Side-chain swaps in a minibinder against a bacterial transposase

The target was a bacterial IS200/IS605 family transposase.

Target sequence: MDKSLAHTRWMCKYHIIFTPKFRRKIIYNKYKESIKDILKDLCKYKGVEIIEGHLMPDHIHMLVSIPPKMSVASFMGYLKGKSALMIFERHANLKYKFGNRHFWSEGYYVSTVGLNEATIKKYIQDQEKEDQMRDKLSIKEYENPFQG

Starting binder: DEELVAAVAKDIEESDDPAVLLRVAKTIEGMSKKGSPDASGLGLDLIFKVGRSGDKSPVVQNIELLLIILLSQ

The two are predicted to dock like this:
Amino acid sequence: MDKSLAHTRWMCKYHIIFTPKFRRKIIYNKYKESIKDILKDLCKYKGVEIIEGHLMPDHIHMLVSIPPKMSVASFMGYLKGKSALMIFERHANLKYKFGNRHFWSEGYYVSTVGLNEATIKKYIQDQEKEDQMRDKLSIKEYENPFQG
Amino acid sequence: DEELVAAVAKDIEESDDPAVLLRVAKTIEGMSKKGSPDASGLGLDLIFKVGRSGDKSPVVQNIELLLIILLSQ
């Protein structure tokens, strides 16, 4: 514990984007929550910190800190491989829809665009707040007929 | 429309000019603001292309930032 890697982890931050096979729009509702929990557990097991993340129906964007001893390629192979197995195990109907093929598309985007971290983190947070606000307005839209 | 989507996809596939790709990124952003269902897919195509290039020039980094923001919606 005396040699914390906290400072080193800040130097190993990555923006990662990856997609379901065929860019299927499958990451919603109960699948979104299940996939989120799976990815969190797998990252925690490998000591990878999720700084910010957003799950869209057809892709995932994460800002992560990866320990310097582990390559991005090794981490992503583990993450995509293990999560696909866990997703199919928990959601057997998805395995059928994907024809017993990979859940994730091959490849991923990765970048260390470091100076943009604060901007991207704020943007992701603002989108989550806007989505929650929109849901509340949708519930109350019939209270104000002039707003449409 | 389908013609715009095809033209954008062709530019993504065929051009390596950062100035052209920046204009493509802005076109995709405009499509996203208008609610086009194709903007996300084109944005993914472009960010994977520029990510594979390894180009770290300021113009390409601006493309990446714009697309990261668009794809985090």
């Amino acid at each position: 514990m005396d040699k914390s890697l906290a400072h080193t982890r800040w130097m190993c931050k990555y923006h990662i984007i990856f997609t379901p096979k065929f860019r299927r729009k499958i990451i919603y509702n109960k699948y979104k929550e299940s996939i989120k929990d799976i990815l969190k557990d797998l990252c925690k097991y490998k000591g990878v910190e999720i700084i910010e993340g957003h799950l869209m129906p057809d892709h995932i964007h994460m800002l992560v800190s990866i320990p310097p001893k582990m390559s991005v390629a090794s981490f992503m192979g583990y993450l995509k491989g293990k999560s696909a197995l866990m997703i199919f195990e928990r959601h057997a109907n998805l395995k059928y829809k994907f024809g017993n093929r990979h859940f994730w598309s091959e490849g991923y985007y990765v970048s260390t665009v470091g100076l943009n971290e604060a901007t991207i983190k704020k943007y992701i947070q603002d989108q989550e707040k806007e989505d929650q606000m929109r849901d509340k307005l949708s519930i109350k839209e019939y209270e104000n007929p002039f707003q449409g | 429309d389908e013609e715009l989507v095809a033209a954008v996809a062709k530019d993504i596939e065929e051009s390596d000019d950062p100035a052209v790709l920046l204009r493509v990124a802005k076109t995709i952003e405009g499509m996203s603001k208008k609610g086009s269902p194709d903007a996300s897919g084109l944005g993914l195509d472009l960010i994977f292309k520029v990510g594979r290039s390894g180009d770290k020039s300021p113009v390409v980094q601006n493309i990446e930032l714009l697309l990261i923001i668009l794809l985090s919606q």

Nothing here was measured; all structures and outcomes were computed predictions.

The first mutant was I69W+S72L. Predicted verdict: a large loss against the reference, meaning the best design so far, here the starting binder. On binder helix 4, Ile69 had rested against target Tyr123 and Ser72 had hydrogen-bonded to target His61. The mutant could not be placed reliably on the target. Added bulk or the missing hydroxyl could have been responsible, and the two swaps could not be judged separately.

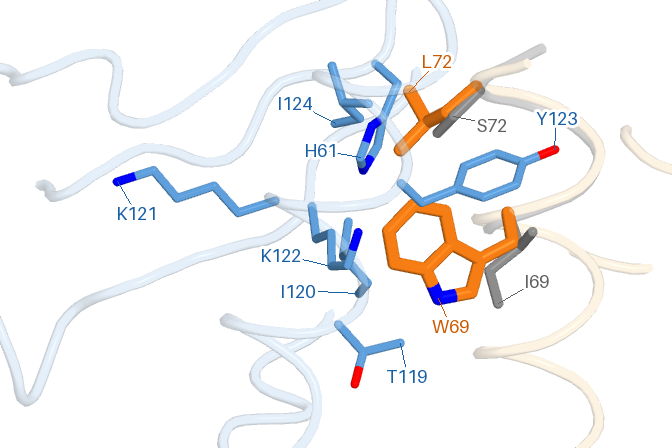
I69W+S72L overlaid on the earlier pose near target His61 and Tyr123, with old side chains gray, new ones orange and target residues blue. Here and below, any dashes link polar atoms that lie close in one sampled model; a bond that most other predictions lack is treated as absent in the text.

Against the target, the L44F form was predicted to perform far worse than the reference. Leu44, on binder helix 3, had nestled against target Thr19, Arg23 and His59. Phenylalanine kept the position hydrophobic yet gave no dependable complex, suggesting that shape mattered too.

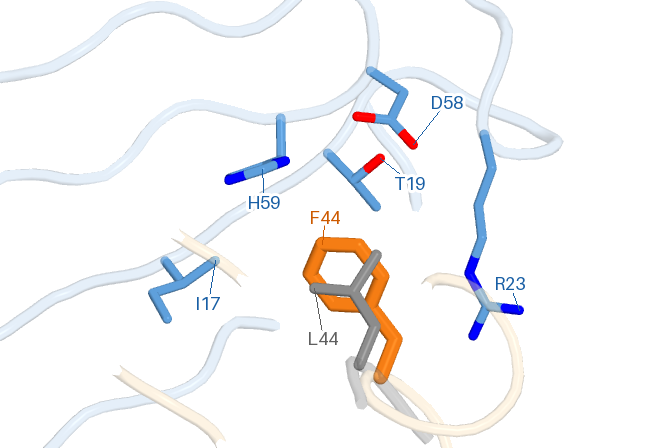
L44F with target Thr19, Arg23 and His59.

As for S72V, the binder ended up with far weaker predicted binding. Valine had no hydroxyl to continue the hydrogen bond to target His61, and the binding mode became uncertain. Its branching close to the backbone may also have suited the helix poorly.

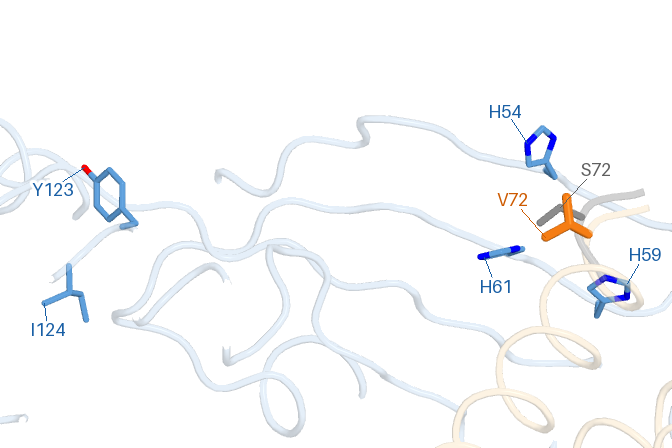
S72V with target His54, His59 and His61.

If tested, G51R would be expected to come out far behind the reference. Gly51, on binder helix 3, had only grazed target Tyr109. No clear placement emerged with arginine, perhaps because a long, charged side chain found no room where glycine had fitted.

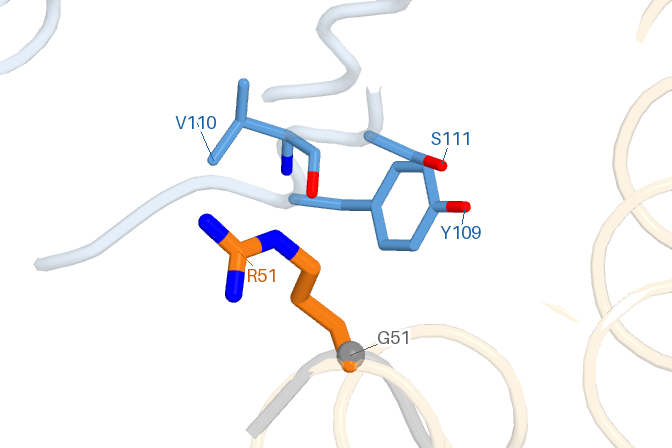
G51R overlaid on the earlier pose, with target Tyr109, Val110 and Ser111.

The G41E+L44Y mutant's predicted affinity sank far below that of the reference. The backbone of binder Gly41 had hydrogen-bonded to target Arg23, which binder Leu44 also touched. Glutamate could in principle have paired with that arginine, but no convincing complex formed. Enlarging both residues may have crowded this patch.

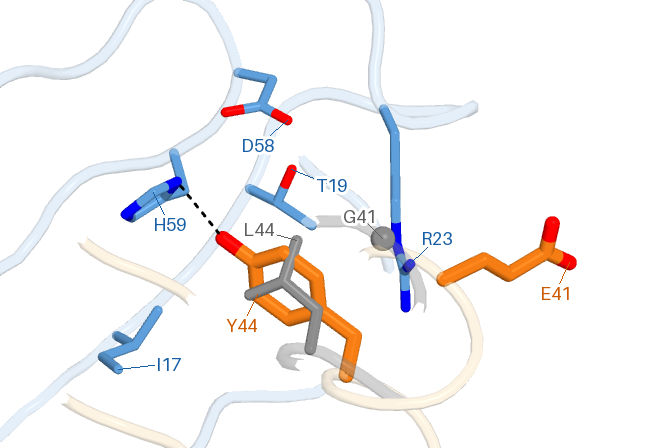
G41E+L44Y with target Thr19, Arg23, Asp58 and His59.

Modelled binding, given L71E+S72R, dropped steeply. Binder Leu71 had lain against target Ile17 and His59, with a backbone hydrogen bond to the latter. The mutant, which had no trustworthy pose, put a charge at this hydrophobic contact and replaced the neighbouring serine with a much longer residue. Either swap could have been costly.

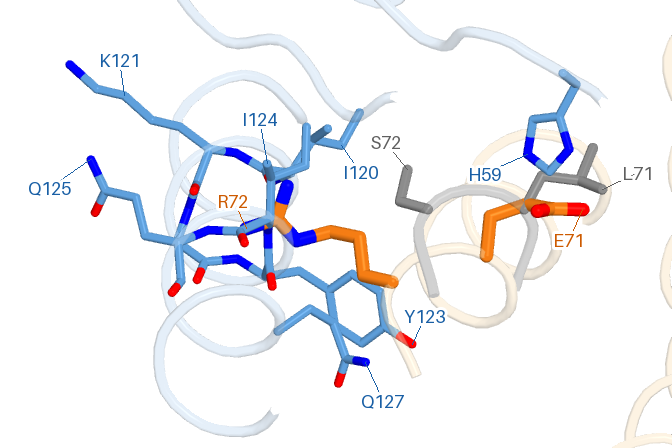
L71E+S72R overlaid on the earlier pose, with target His59, Tyr123 and Ile124.

Next came I68F. Predicted verdict: a large loss. Ile68, on binder helix 4, had sat among target His15, His61 and Tyr109. Those rings might seem good partners for phenylalanine, but the mutant could not be positioned with confidence, suggesting that the space suited a smaller aliphatic group.

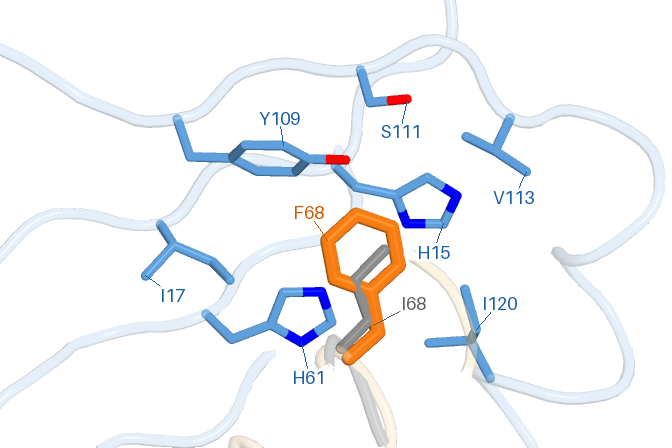
I68F overlaid on the earlier pose, with target His15, His61 and Tyr109.

Against the target, the G30R form was predicted to perform better than the reference. Gly30, on binder helix 2, had made no lasting target contact. Arginine leaned on target Leu137 and formed a salt bridge with target Glu141, consistent with its long hydrocarbon stem and positive tip. Binder Leu4, Ala7 and Val8 also gained contact with target Tyr142. Engaging the target's C-terminal stretch probably explained the gain, and this mutant became the reference.

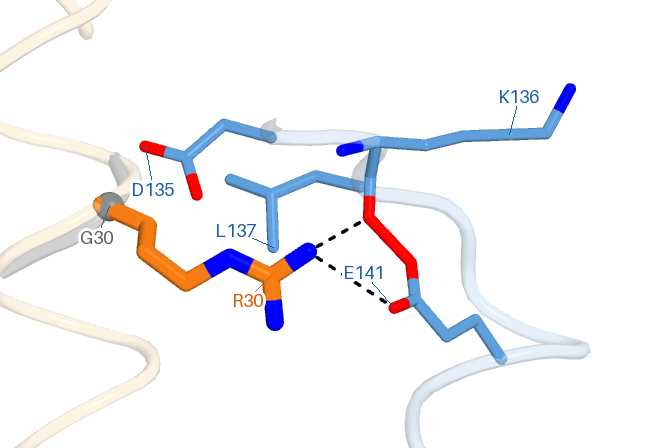
G30R, with the old binder overlaid on the new pose, beside target Leu137 and Glu141.

As for L66S, the binder ended up binding far worse in the prediction. Leu66, on binder helix 4, had pressed against target Tyr123. Small, polar serine left the complex ill defined, possibly through lost packing or a less stable helix.

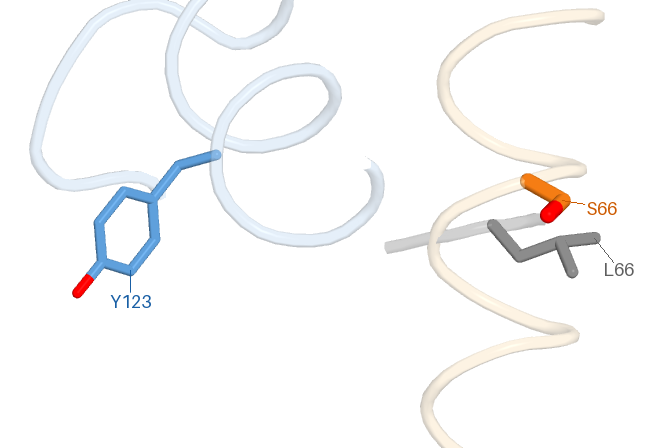
L66S with target Tyr123.

If tested, L44D would be expected to fall far behind the reference. Aspartate offered little to replace leucine's packing against target Thr19, Arg23 and His59, and no reliable arrangement was found. Any attraction to the arginine apparently failed to repay the lost hydrophobic contact.

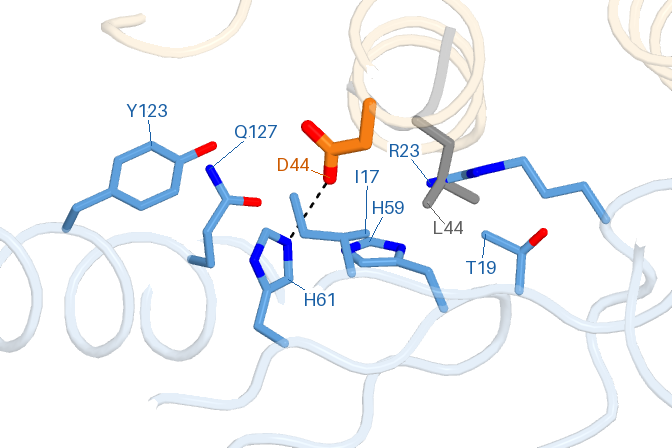
L44D with target Thr19, Arg23 and His59.

The R30N mutant's computed affinity sank below that of the reference. Shorter, neutral asparagine kept neither the salt bridge to target Glu141 nor the contact with target Leu137. The binder shifted, and its Leu4, Ala7 and Val8 left target Tyr142. This supported the idea that arginine's reach and charge mattered, beyond simply replacing glycine.

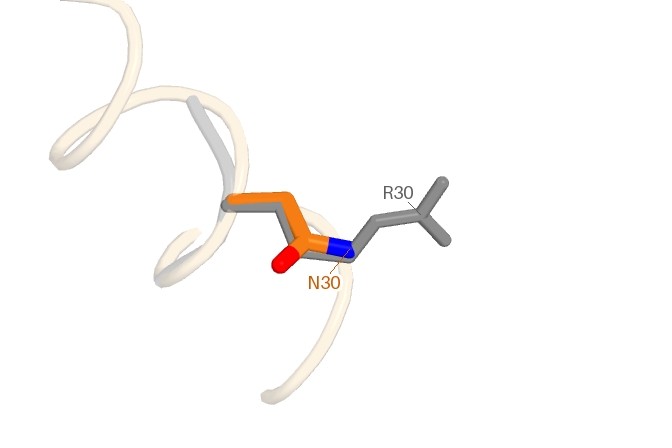
R30N, with the old binder overlaid on the new pose.

Predicted binding, given I69L+S72N, dropped sharply. In the reference, binder Ile69 touched target Tyr123, while binder Ser72 hydrogen-bonded to target His61 and met target His54 through packing and a backbone hydrogen bond. Both swaps were chemically mild, yet the binder's placement became doubtful. A tight fit around the serine was one possible reason, though the swaps were not separated.

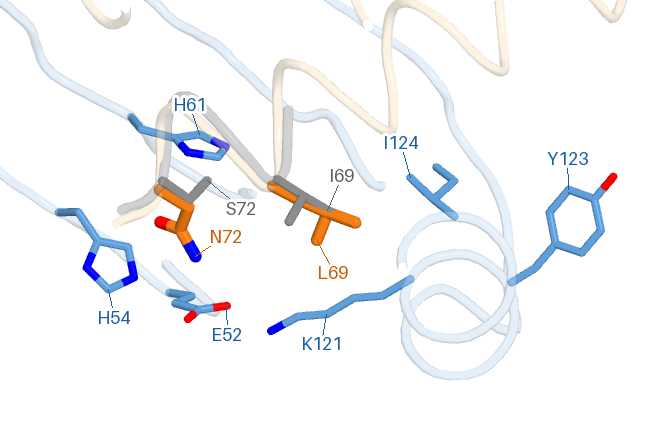
I69L+S72N with target His54, His61 and Tyr123.

Next came I68Y. Predicted verdict: a large loss. Tyrosine gave no dependable fit where isoleucine had contacted target His15, His61 and Tyr109. Together with I68F, this pointed to ring size as the likely problem, with or without a hydroxyl.

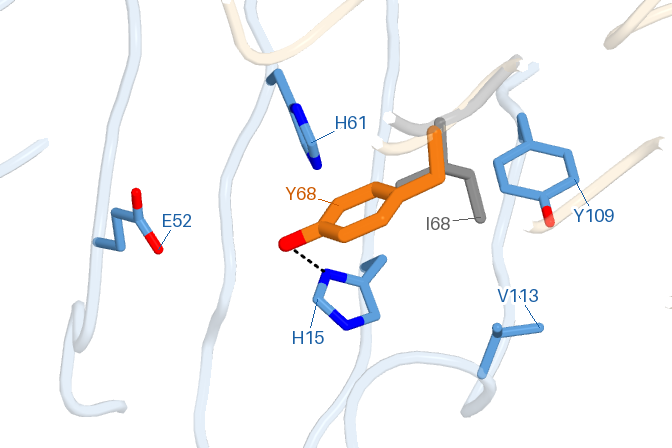
I68Y with target His15, His61 and Tyr109.

Against the target, the I69Y form was predicted to perform about on a par with the reference. The side chain at binder position 69 exchanged its contact with target Tyr123 for packing against target Ile120 and Ile124. One hydrophobic contact seemingly compensated for the other, and the reference kept Ile69.

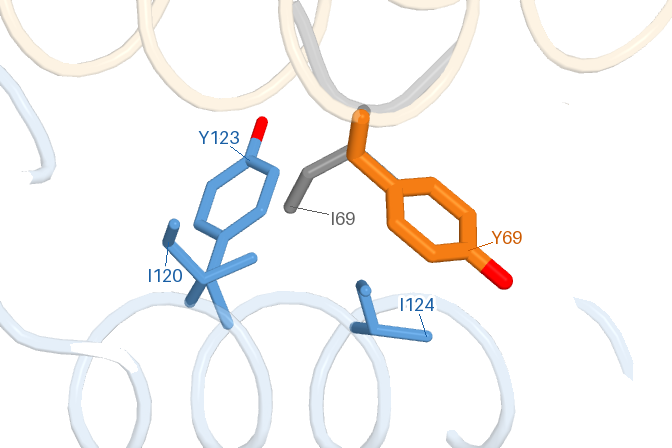
I69Y with target Ile120, Tyr123 and Ile124.

As for E3L+D45L, the binder ended up with far weaker modelled binding. Glu3, on binder helix 1, had merely brushed target Ile139, whereas Asp45, on helix 3, had formed a salt bridge with target Arg23. The mutant had no well-defined pose. Losing the charge pair was a plausible cause, but neither swap was tried alone.

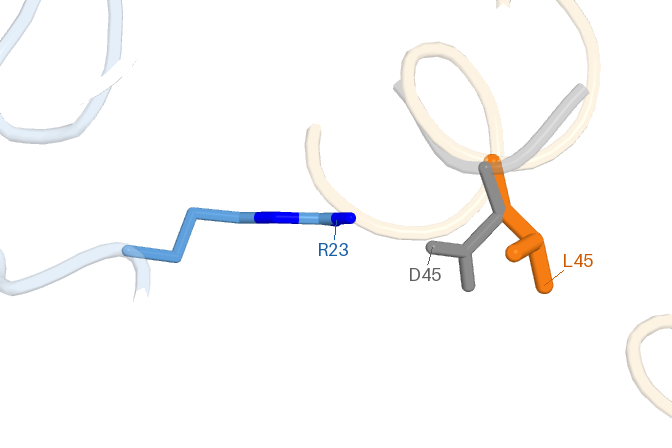
D45L overlaid on the earlier pose, with target Arg23.

If tested, L44Q would be expected to trail the reference by a wide margin. Glutamine brought a polar amide to the position facing target Thr19, Arg23 and His59, and the complex became uncertain. With aromatic, acidic and neutral polar replacements all disfavored, the site appeared to need both leucine's shape and its hydrophobicity.

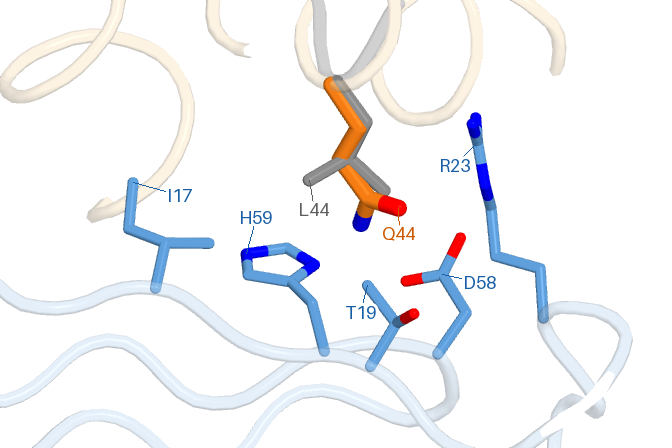
L44Q overlaid on the earlier pose, with target Thr19, Arg23 and His59.

The D11A mutant's predicted affinity rose above that of the reference. Asp11, on binder helix 1, had touched and hydrogen-bonded to target Tyr142. Alanine met target Phe146 instead, and binder Leu4, Ala7 and Val8 also let go of Tyr142. A methyl group may have suited this aromatic stretch better than a carboxylate, but the contacts alone did not explain the gain. D11A joined G30R in the reference.

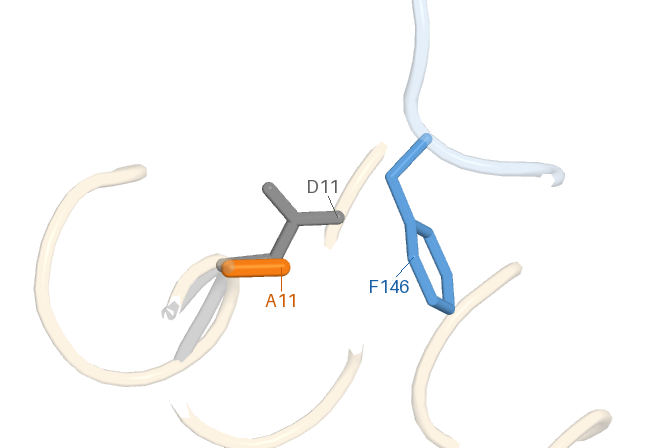
D11A, with the old binder overlaid on the new pose, beside target Phe146.

Computed binding, given L66R+I68L, rose. Where binder Leu66 had touched target Tyr123, arginine lay against target Ile124 and formed a salt bridge with target Glu128. Binder Leu68 retained target His15 and His61 but gave up Tyr109. Elsewhere, binder Ile47 gained contact with target Ile17, and binder Leu65 with target Ile120. The charge pair and the adjusted packing could both have helped, and both swaps entered the reference.

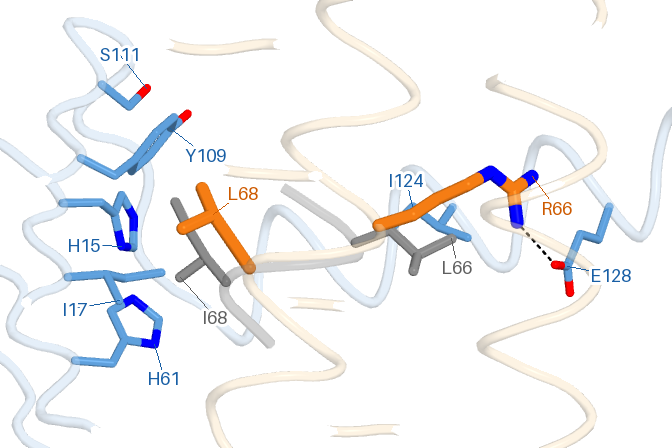
L66R+I68L with target His15, His61, Ile124 and Glu128.

Next came R66Q. Predicted verdict: a loss. Glutamine held no persistent target contact, giving up Ile124 and the salt bridge to Glu128, and binder Leu65 parted from target Ile120. This suggested that arginine's charge and length were useful here, although it left the contribution of I68L unresolved.

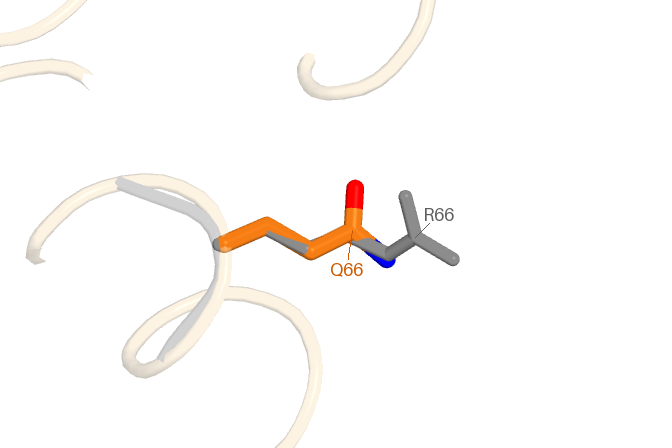
R66Q, with the old binder overlaid on the new pose.

The best design overall carried D11A+G30R+L66R+I68L. It was predicted to bind far better than the starting binder, with a confidently modelled interface.

Final binder: DEELVAAVAKAIEESDDPAVLLRVAKTIERMSKKGSPDASGLGLDLIFKVGRSGDKSPVVQNIELRLLILLSQ

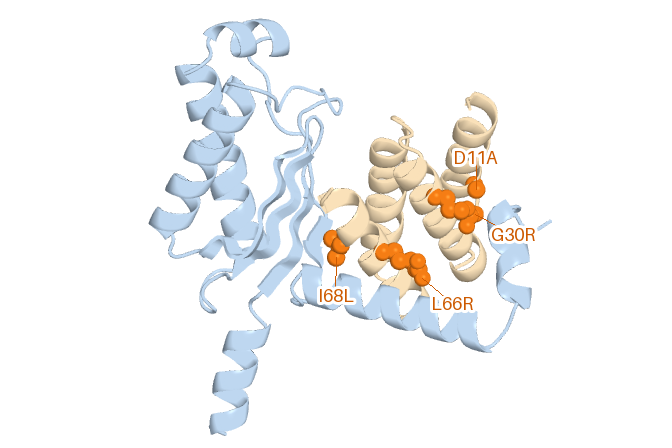
The final complex, with the target pale blue, the binder pale orange and side chains that differ from the start as orange spheres.

The predictions favored an interface carried by binder helices 3 and 4. On helix 3, that meant Leu44 against target Thr19, Arg23 and His59, with hydrophobic binder Ile47 and Phe48 covering target Ile17, Tyr108 and Tyr109 between them. Polar contacts lay alongside: binder Ser40 bonded to target Asp58, while the binder's Gly41 backbone and acidic Asp45 held target Arg23.

On helix 4, they favored aliphatic residues at binder positions 68 and 71, facing target His15, Ile17, His59 and His61, with binder Glu64 bonding to target Tyr109 and a small serine at binder position 72 beside target His54. Binder Leu65 and Ile69 supplied hydrophobic packing around target Ile120, and position 69 also tolerated tyrosine. Arginine was preferred at binder position 66, within reach of target Glu128. Binder Arg30 and Ala11 each helped when introduced, although their contacts were not part of the final modelled interface.

The predictions argued against aromatic rings at binder positions 44 and 68, polar residues at 44, arginine at 51, valine at 72, serine or glutamine at 66 and asparagine at 30. Swaps of binder Gly41, Asp45 and Leu71 also looked risky, but that evidence came only from double mutants.